Mutating a nanobody against a bacterial antibiotic biosynthesis monooxygenase

A tyrosine, offering both an aromatic face and a hydroxyl group, sat on a strand of the target, a bacterial antibiotic biosynthesis monooxygenase. The binder was a nanobody of 113 residues. All structures and changes in binding described here were computed from modelled interfaces, and none was measured.

Target sequence: MTGAAPARFYLSGRLLCASSDEAEIVARHLTEHICLSRAESGCLSFEVTQEGDPLVWRVEECFTDRAAFELHQTRARASDWGRATSAIARVYESWEAQAEDPGAEISG

Starting nanobody: DVQLVESGGGLVQPGGSLRLSCAASESIFSRSFMAWYRQGPGEQRELVAVIDFSGGADYADSVKGRFTISRDNAKNMVYLLMSNLRPEDTAVYYCNRLASEPWGQGTQVTVSS

Predicted complex (target, then binder):
């Protein structure tokens, strides 16, 4: 029986720092951001790791559903992390199993 | 340096099964969500299954109940067990981290009737 299982919400991508100053901002605020994110009841997984290029940080997040992700986004934007890192470029993709996602189900 | 190798594809009749394998380098595999994608002729690449680091999995609606993704973290391997295959499952299948490049060469699955 698989009909009504809730779809988890995935987000993956990169924070792309433009300078060592931006990378320092990320490094300064990251521990608290991870801690607060993992404390959210809807957060199932939250990993942020620096890649070989010290200006690039890979982000892997999973939430119980889209609503939990939206609550996370609201909190994160209002946090010290959100304010300090707001100008840093992000290249993210999200995915959930809903049939209405154009990227996940194009042919109909 | 290409660090993703898909295998296990082939020609199969409708209703048949195949098990795809993906060998990934530790640098790609470690602490990453892994996924299988597919690309049919003239189509965009689409995600069909995703698995988190702890083994939790989700599927596109088109394959739910027929495909199973799994991972072996000790061997840096990801698998896709495909059952009850249909002609519309014909595609090149790729594994990767979510939202990531580069891509491997993929493995061709052809379901012919």
């Amino acid at each position: 029986m698989t009909g009504a299982a809730p779809a988890r919400f995935y987000l993956s991508g990169r924070l792309l720092c433009a300078s060592s100053d931006e990378a320092e901002i990320v490094a300064r605020h990251l521990t608290e951001h991870i801690c607060l994110s993992r404390a959210e009841s809807g957060c199932l997984s939250f990993e942020v790791t620096q890649e070989g290029d010290p200006l690039v940080w890979r982000v892997e997040e999973c939430f119980t559903d889209r609503a939990a992700f939206e609550l996370h986004q609201t909190r994160a934007r209002a946090s010290d992390w959100g304010r300090a890192t707001s100008a840093i470029a992000r290249v993210y993709e999200s995915w959930e199993a809903q049939a209405e996602d154009p990227g996940a189900e194009i042919s109909g | 340096d290409v660090q993703l190798v898909e295998s296990g594809g082939g020609l199969v009749q409708p209703g048949g099964s195949l098990r795809l394998s993906c060998a990934a380098s530790e640098s790609i595999f470690s602490r990453s969500f892994m996924a299988w994608y597919r690309q049919g002729p003239g189509e965009q690449r689409e995600l069909v299954a995703v698995i988190d680091f702890s083994g939790g999995a989700d599927y596109a609606d088109s394959v739910k109940g027929r495909f199973t993704i799994s991972r072996d973290n000790a061997k840096n391997m990801v698998y896709l067990l495909m059952s009850n295959l249909r002609p519309e499952d014909t595609a090149v299948y790729y594994c990767n981290r979510l939202a990531s490049e580069p891509w491997g060469q993929g493995t061709q699955v052809t379901v012919s009737s």

Residues are numbered sequentially along each chain, without an antibody numbering scheme. At the start, the tyrosine, target Y10, was contacted by all three of the binder's CDR loops, while binder framework residue L47 rested on target W95. Each trial mutated the incumbent, the best design so far, and was compared with it.

Trial 1. S54->N + D58->N changed CDR2. Binder S54 had no steady contact, whereas D58 formed a salt bridge with target R8, hydrogen-bonded to Y10 and packed against both and W95. Predicted affinity decreased sharply, and no reliable pose emerged. Asparagine resembles aspartate in shape but lacks the charge that complements arginine, a plausible cause.

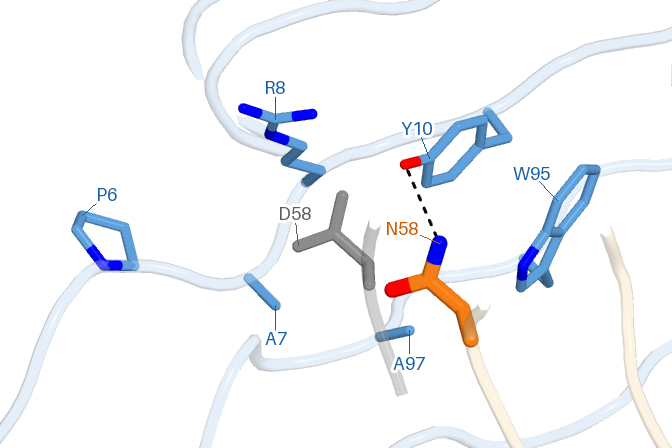
Binder D58->N near target R8, Y10 and W95, with the old side chain gray, the new one orange and target residues blue. The close-ups each come from a single predicted structure, whose polar contacts are dashed; the description keeps to bonds found in a majority of the models.

Trial 2. F53->S + G56->L + D58->N again altered CDR2. Binder F53 had no consistent partner, G56 made a backbone hydrogen bond to target R8, and D58 paired with that arginine. The variant scored far below the incumbent and could not be placed confidently. The missing charge was again a suspect, although replacing flexible glycine might also have mattered.

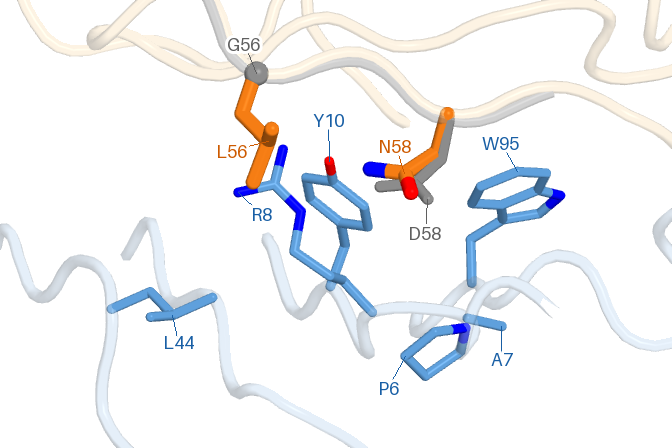
Binder D58->N and G56->L, overlaid on the earlier pose, near target R8, Y10, L44 and W95.

Trial 3. A57->T + D58->N combined the same neutralization with a change at a CDR2 alanine that only grazed target R8 and Y10. The calculation strongly disfavored the pair and left its pose uncertain. With so little contact to lose at binder position 57, the aspartate seemed the likelier loss.

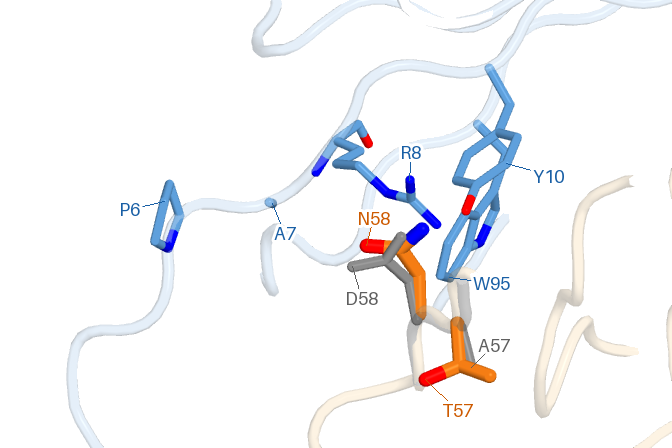
Binder D58->N and A57->T, superimposed on the earlier pose, beside target R8, Y10 and W95.

Trial 4. S54->N + A57->T + D58->N merged the mutations of trials 1 and 3, replacing two peripheral binder residues and the partner of target R8. Predicted binding was greatly reduced, again without a dependable pose. Whatever the added polar groups offered, they apparently could not replace the carboxylate.

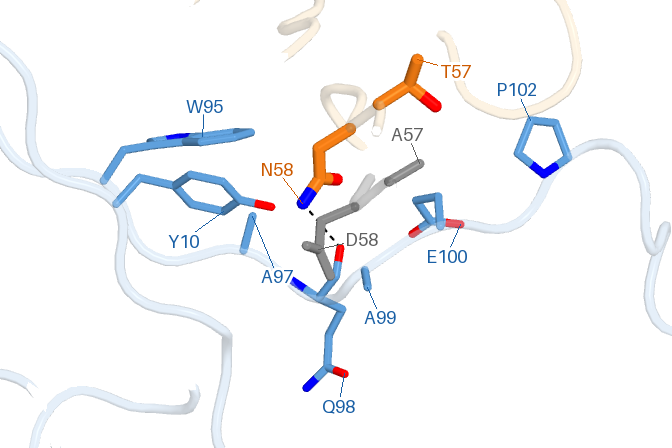
Binder D58->N and A57->T with target Y10, W95, A97 and Q98.

Trial 5. D52->T + A57->T + D58->N replaced the lightly touching alanine and both CDR2 aspartates that formed salt bridges with target R8. This variant was predicted to bind much worse and had no convincing placement, so the starting design remained the incumbent. D58->N was the common factor in every trial so far, though it was never tested alone.

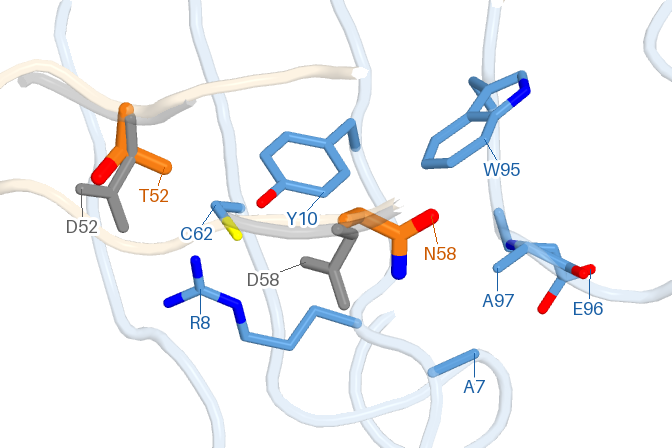
Binder D58->N and D52->T, laid onto the earlier pose, near target R8, Y10, C62 and W95.

Trial 6. D52->T + F53->S + S54->N rewrote a stretch of CDR2. Binder D52 had paired with target R8, while F53 and S54 had no steady contacts. Predicted affinity increased greatly, and the variant became the incumbent. In a shifted pose, T52 packed on target Y10, S45 and C62, S53 hydrogen-bonded to S45 and E47, and N54 to the backbone of L44. Binder R31 also reached target T49, and F33 gained a backbone hydrogen bond to E60. Compact polar side chains probably suited this polar patch, though their individual contributions were unresolved.

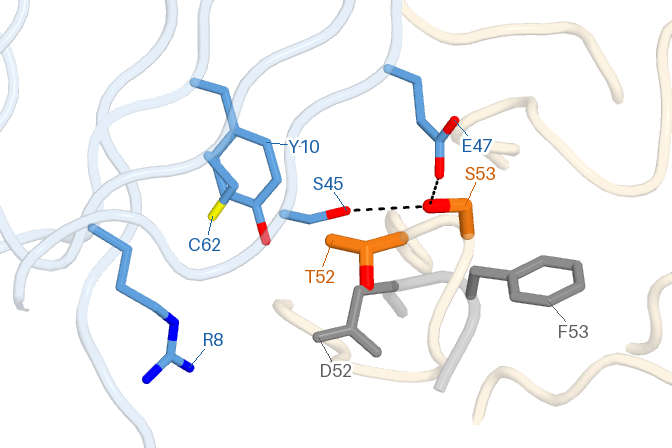
Binder D52->T and F53->S among target R8, Y10, S45, E47 and C62.

Trial 7. F33->N + L98->F changed CDR1 and CDR3. Binder F33 had packed across target Y10, S45, E60, E61 and C62, while L98 touched Y10 and made a backbone hydrogen bond to R58. The pair scored far below the incumbent. F98 spread onto target L11, S12 and W95, but N33 kept only the backbone bond to E60. The pose moved, and binder R31, T52 and S53 lost contacts too. Extra packing in CDR3 apparently did not compensate.

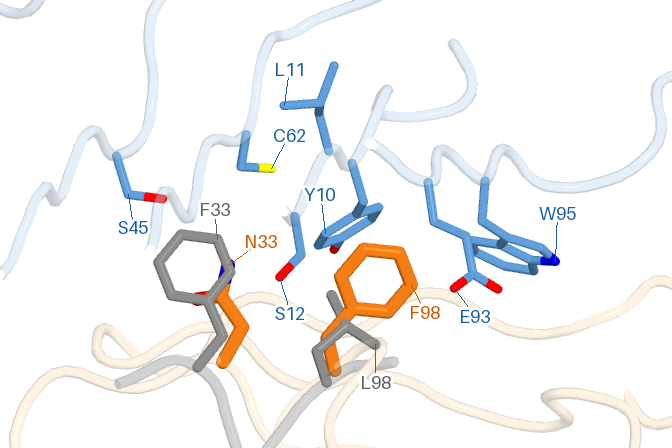
Binder L98->F and F33->N with target Y10, S12, S45, C62 and W95.

Trial 8. R31->Y + L98->I replaced the CDR1 arginine that formed a salt bridge with target E47 and packed on T49, along with the leucine on Y10. Predicted binding was reduced. Binder Y31 merely brushed the target, while I98 kept the backbone bond to R58 but packed on S12 instead of Y10. Either the lost charge pair or isoleucine's different branching could have been responsible.

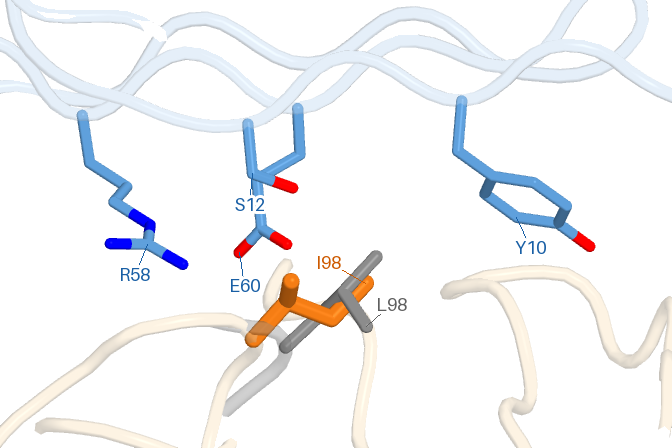
Binder L98->I near target Y10, S12, R58 and E60.

Trial 9. R31->K + R97->P changed the binder's partner for target E47 and a CDR3 arginine that paired with E51 while lying against the like-charged R58. The calculation heavily disfavored the variant, and its pose was unresolved. Lysine preserved the charge at 31, whereas proline removed it at 97 and may have distorted the backbone entering CDR3.

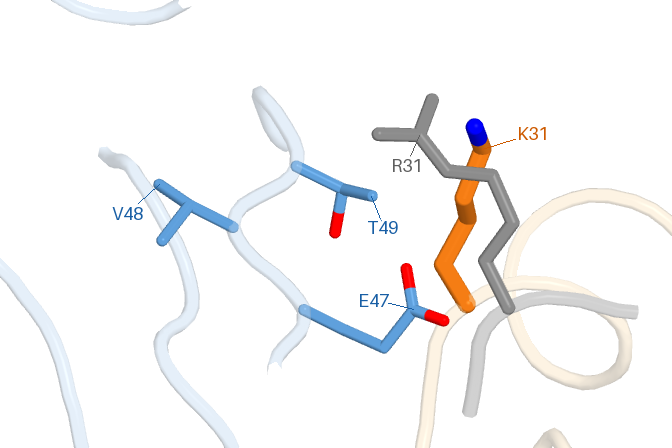
Binder R31->K, overlaid on the earlier pose, beside target E47, V48 and T49.

Trial 10. V50->Y + N54->Q + A99->Q enlarged three binder side chains. V50 had packed on target Y10 and W95, N54 had bonded to the L44 backbone, and A99 had rested on E93. Predicted affinity decreased steeply, with no trustworthy pose. Crowding was a reasonable explanation, particularly where tyrosine replaced a small valine against aromatic rings.

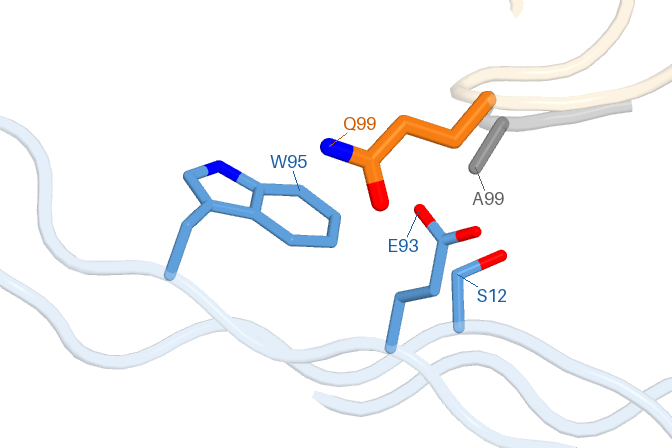
Binder A99->Q near target S12, E93 and W95.

Trial 11. R31->Q + Y59->R + L98->D touched every CDR. Binder R31 had engaged target E47 and T49, Y59 had no steady partner, and L98 lay on Y10. The variant was predicted to bind far worse and found no clear placement. Putting a carboxylate where leucine had met an aromatic ring was probably costly, as neutralizing R31 may have been.

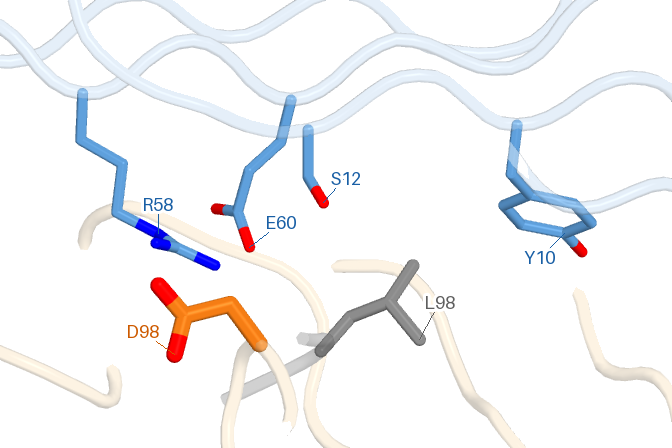
Binder L98->D, laid onto the earlier pose, with target Y10, S12, R58 and E60.

Trial 12. A57->M + D58->L made CDR2 more hydrophobic. In the incumbent, binder A57 made a backbone hydrogen bond to target R8, and D58 engaged R8, Y10, W95 and A97. The pair scored well below the incumbent, without a reliable pose. Leucine could offer packing but neither the salt bridge nor the hydrogen bond to Y10, which may explain the large drop.

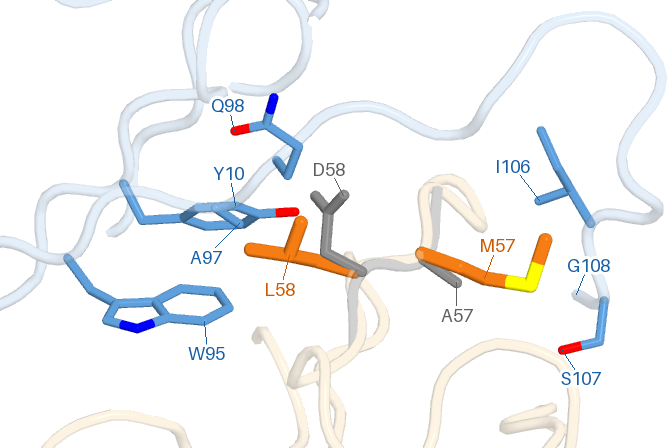
Binder D58->L and A57->M, superimposed on the earlier pose, near target Y10, W95, A97 and Q98.

Trial 13. S32->H + I51->M + L98->K altered a CDR1 serine that skimmed target E60, a CDR2 isoleucine without steady contact, and the leucine on Y10. Predicted binding was severely reduced, and the pose was uncertain. Lysine brought positive charge to a position beside target R58, a possible repulsion, though the other mutations could not be excluded.

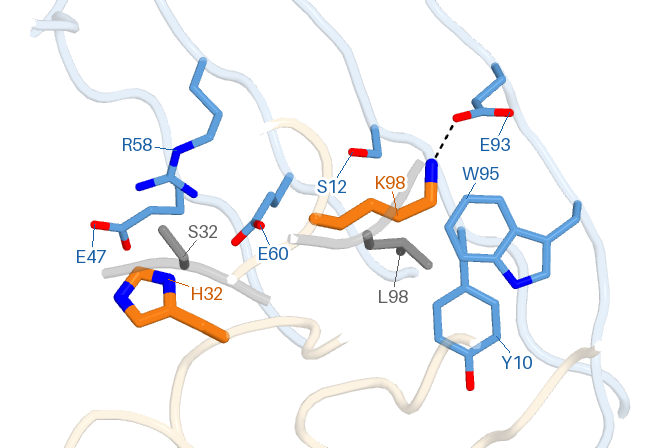
Binder L98->K and S32->H with target Y10, S12, R58 and E60.

Trial 14. S32->R + F33->L changed neighbors in CDR1, one barely reaching target E60 and the other packed broadly from Y10 to C62. The calculation strongly disfavored them and yielded no dependable pose. Leucine remained hydrophobic but may have lacked the flat surface that phenylalanine supplied, and arginine may have been too bulky.

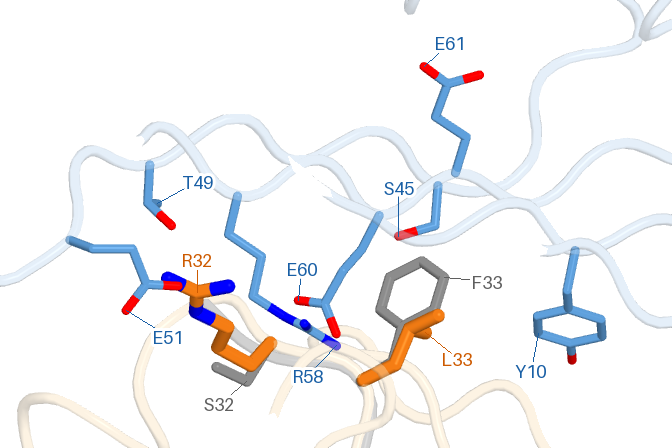
Binder F33->L and S32->R, overlaid on the earlier pose, near target Y10, S45, R58 and E60.

Trial 15. N54->H + D58->E replaced the CDR2 residues that bonded to the target's L44 backbone and to R8 and Y10. Predicted affinity decreased greatly, with no convincing placement. Glutamate retained the negative charge, so either its extra length spoiled the geometry or histidine fitted poorly at 54, or perhaps both.

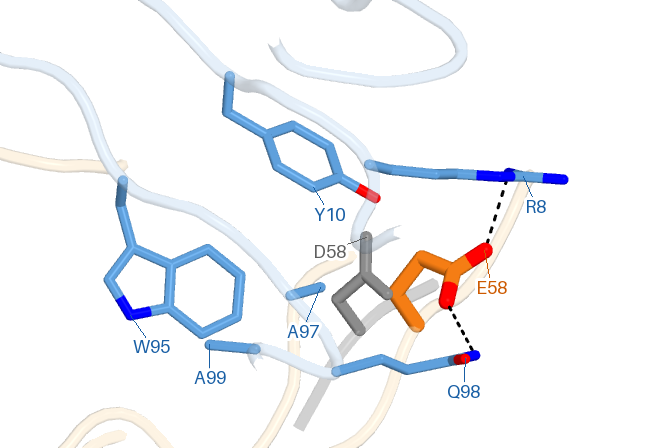
Binder D58->E beside target R8, Y10, W95 and A97.

Trial 16. T52->D + S53->F + N54->D restored two starting residues and added an acid, in the CDR2 stretch contacting target Y10, L44, S45, E47 and C62. The variant scored far below the incumbent. The pose shifted and binder D52 regained its salt bridge to target R8, but F53 only packed on E47, D54 had no steady contact, and R31 left T49. The hydrogen-bond network seemed worth more than the recovered charge pair.

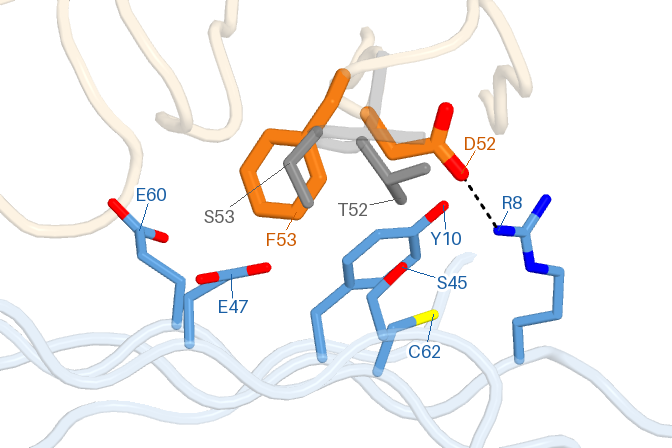
Binder T52->D and S53->F among target R8, Y10, S45, E47 and C62.

Trial 17. F33->Y + L98->T added a hydroxyl to the broadly packed CDR1 ring and shortened the CDR3 leucine, both of which touched target Y10. The pair was predicted to bind much worse and could not be positioned confidently. There may have been no room for the hydroxyl, or threonine may have covered too little of the target's tyrosine.

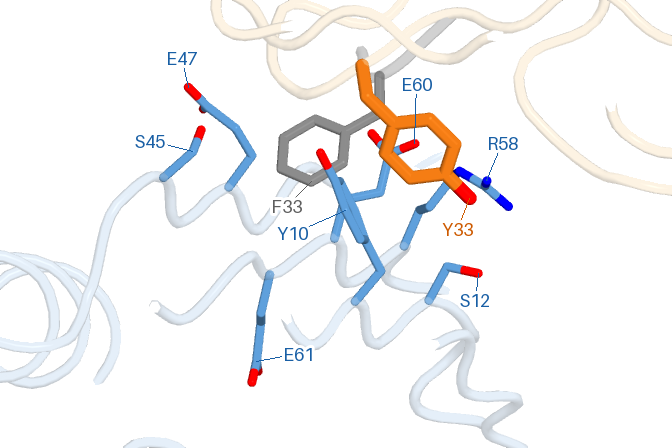
Binder F33->Y, laid onto the earlier pose, with target Y10, S45, E47 and E60.

Trial 18. G56->L + A57->T changed CDR2, where binder G56 now had no steady contact and A57 bonded through its backbone to target R8. Predicted binding was improved, and the pair was carried forward. L56 packed on target L44, while T57 retained the backbone bond. Binder R31 gained packing on target E47, although D61 came near the like-charged E100. The new leucine contact plausibly helped. Both mutations had appeared earlier alongside D58->N, which added to the suspicion against that change.

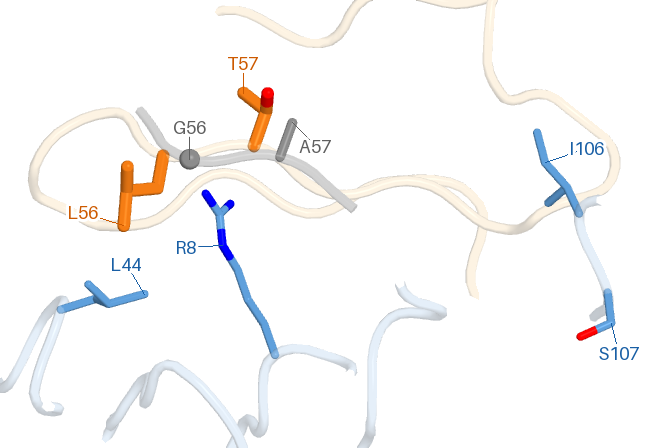
Binder A57->T and G56->L near target R8, L44, I106 and S107.

Trial 19. F33->H + L98->Y put polar aromatic rings at the CDR1 and CDR3 positions that packed on target Y10. Predicted affinity decreased sharply, and no reliable pose emerged. Histidine may have been too small and polar to replace phenylalanine, or tyrosine too large to replace leucine.

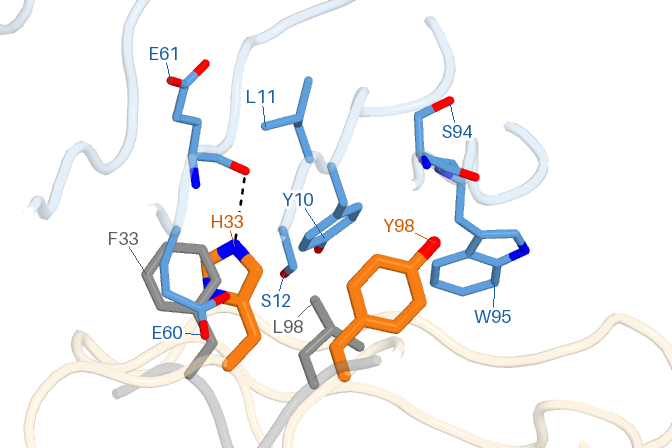
Binder F33->H and L98->Y with target Y10, S12, E60 and W95.

The best design was that of trial 18, carrying D52->T + F53->S + S54->N + G56->L + A57->T, all in CDR2. It scored far above the start, and its interface was modelled with confidence.

Final nanobody: DVQLVESGGGLVQPGGSLRLSCAASESIFSRSFMAWYRQGPGEQRELVAVITSNGLTDYADSVKGRFTISRDNAKNMVYLLMSNLRPEDTAVYYCNRLASEPWGQGTQVTVSS

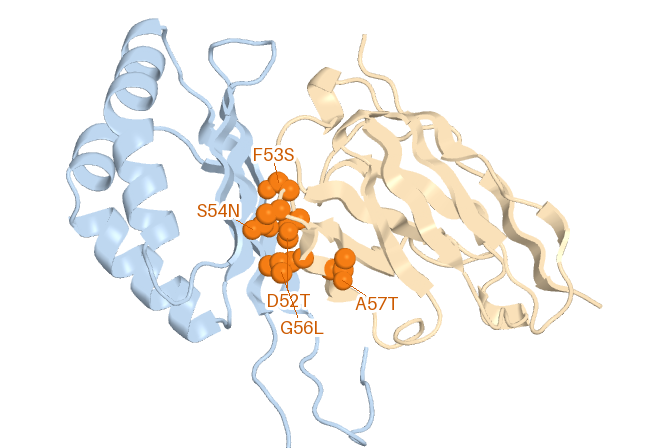
The whole final complex, with the target pale blue, the binder pale orange and side chains that differ from the start as orange spheres.

The predictions favored a binder that surrounded target Y10 with nonpolar side chains: phenylalanine at 33, valine at 50 and leucine at 98, with V50 and framework L47 also covering target W95. They favored aspartate at binder position 58, pairing with target R8 and hydrogen-bonding to Y10. Along target L44, S45 and E47, they preferred compact polar residues at binder positions 52 to 54, then leucine at 56 against L44 and a backbone bond from 57 to R8. Binder arginines at 31 and 97, facing target E47 and E51, were also best retained.

The calculation disfavored every variant that neutralized or lengthened binder D58, replaced F33 or L98, or enlarged V50. It also disfavored restoring the salt bridge at 52 at the expense of the neighboring hydrogen bonds. Because mutations always came in groups, these preferences were inferred from combinations, and none was established for a single residue.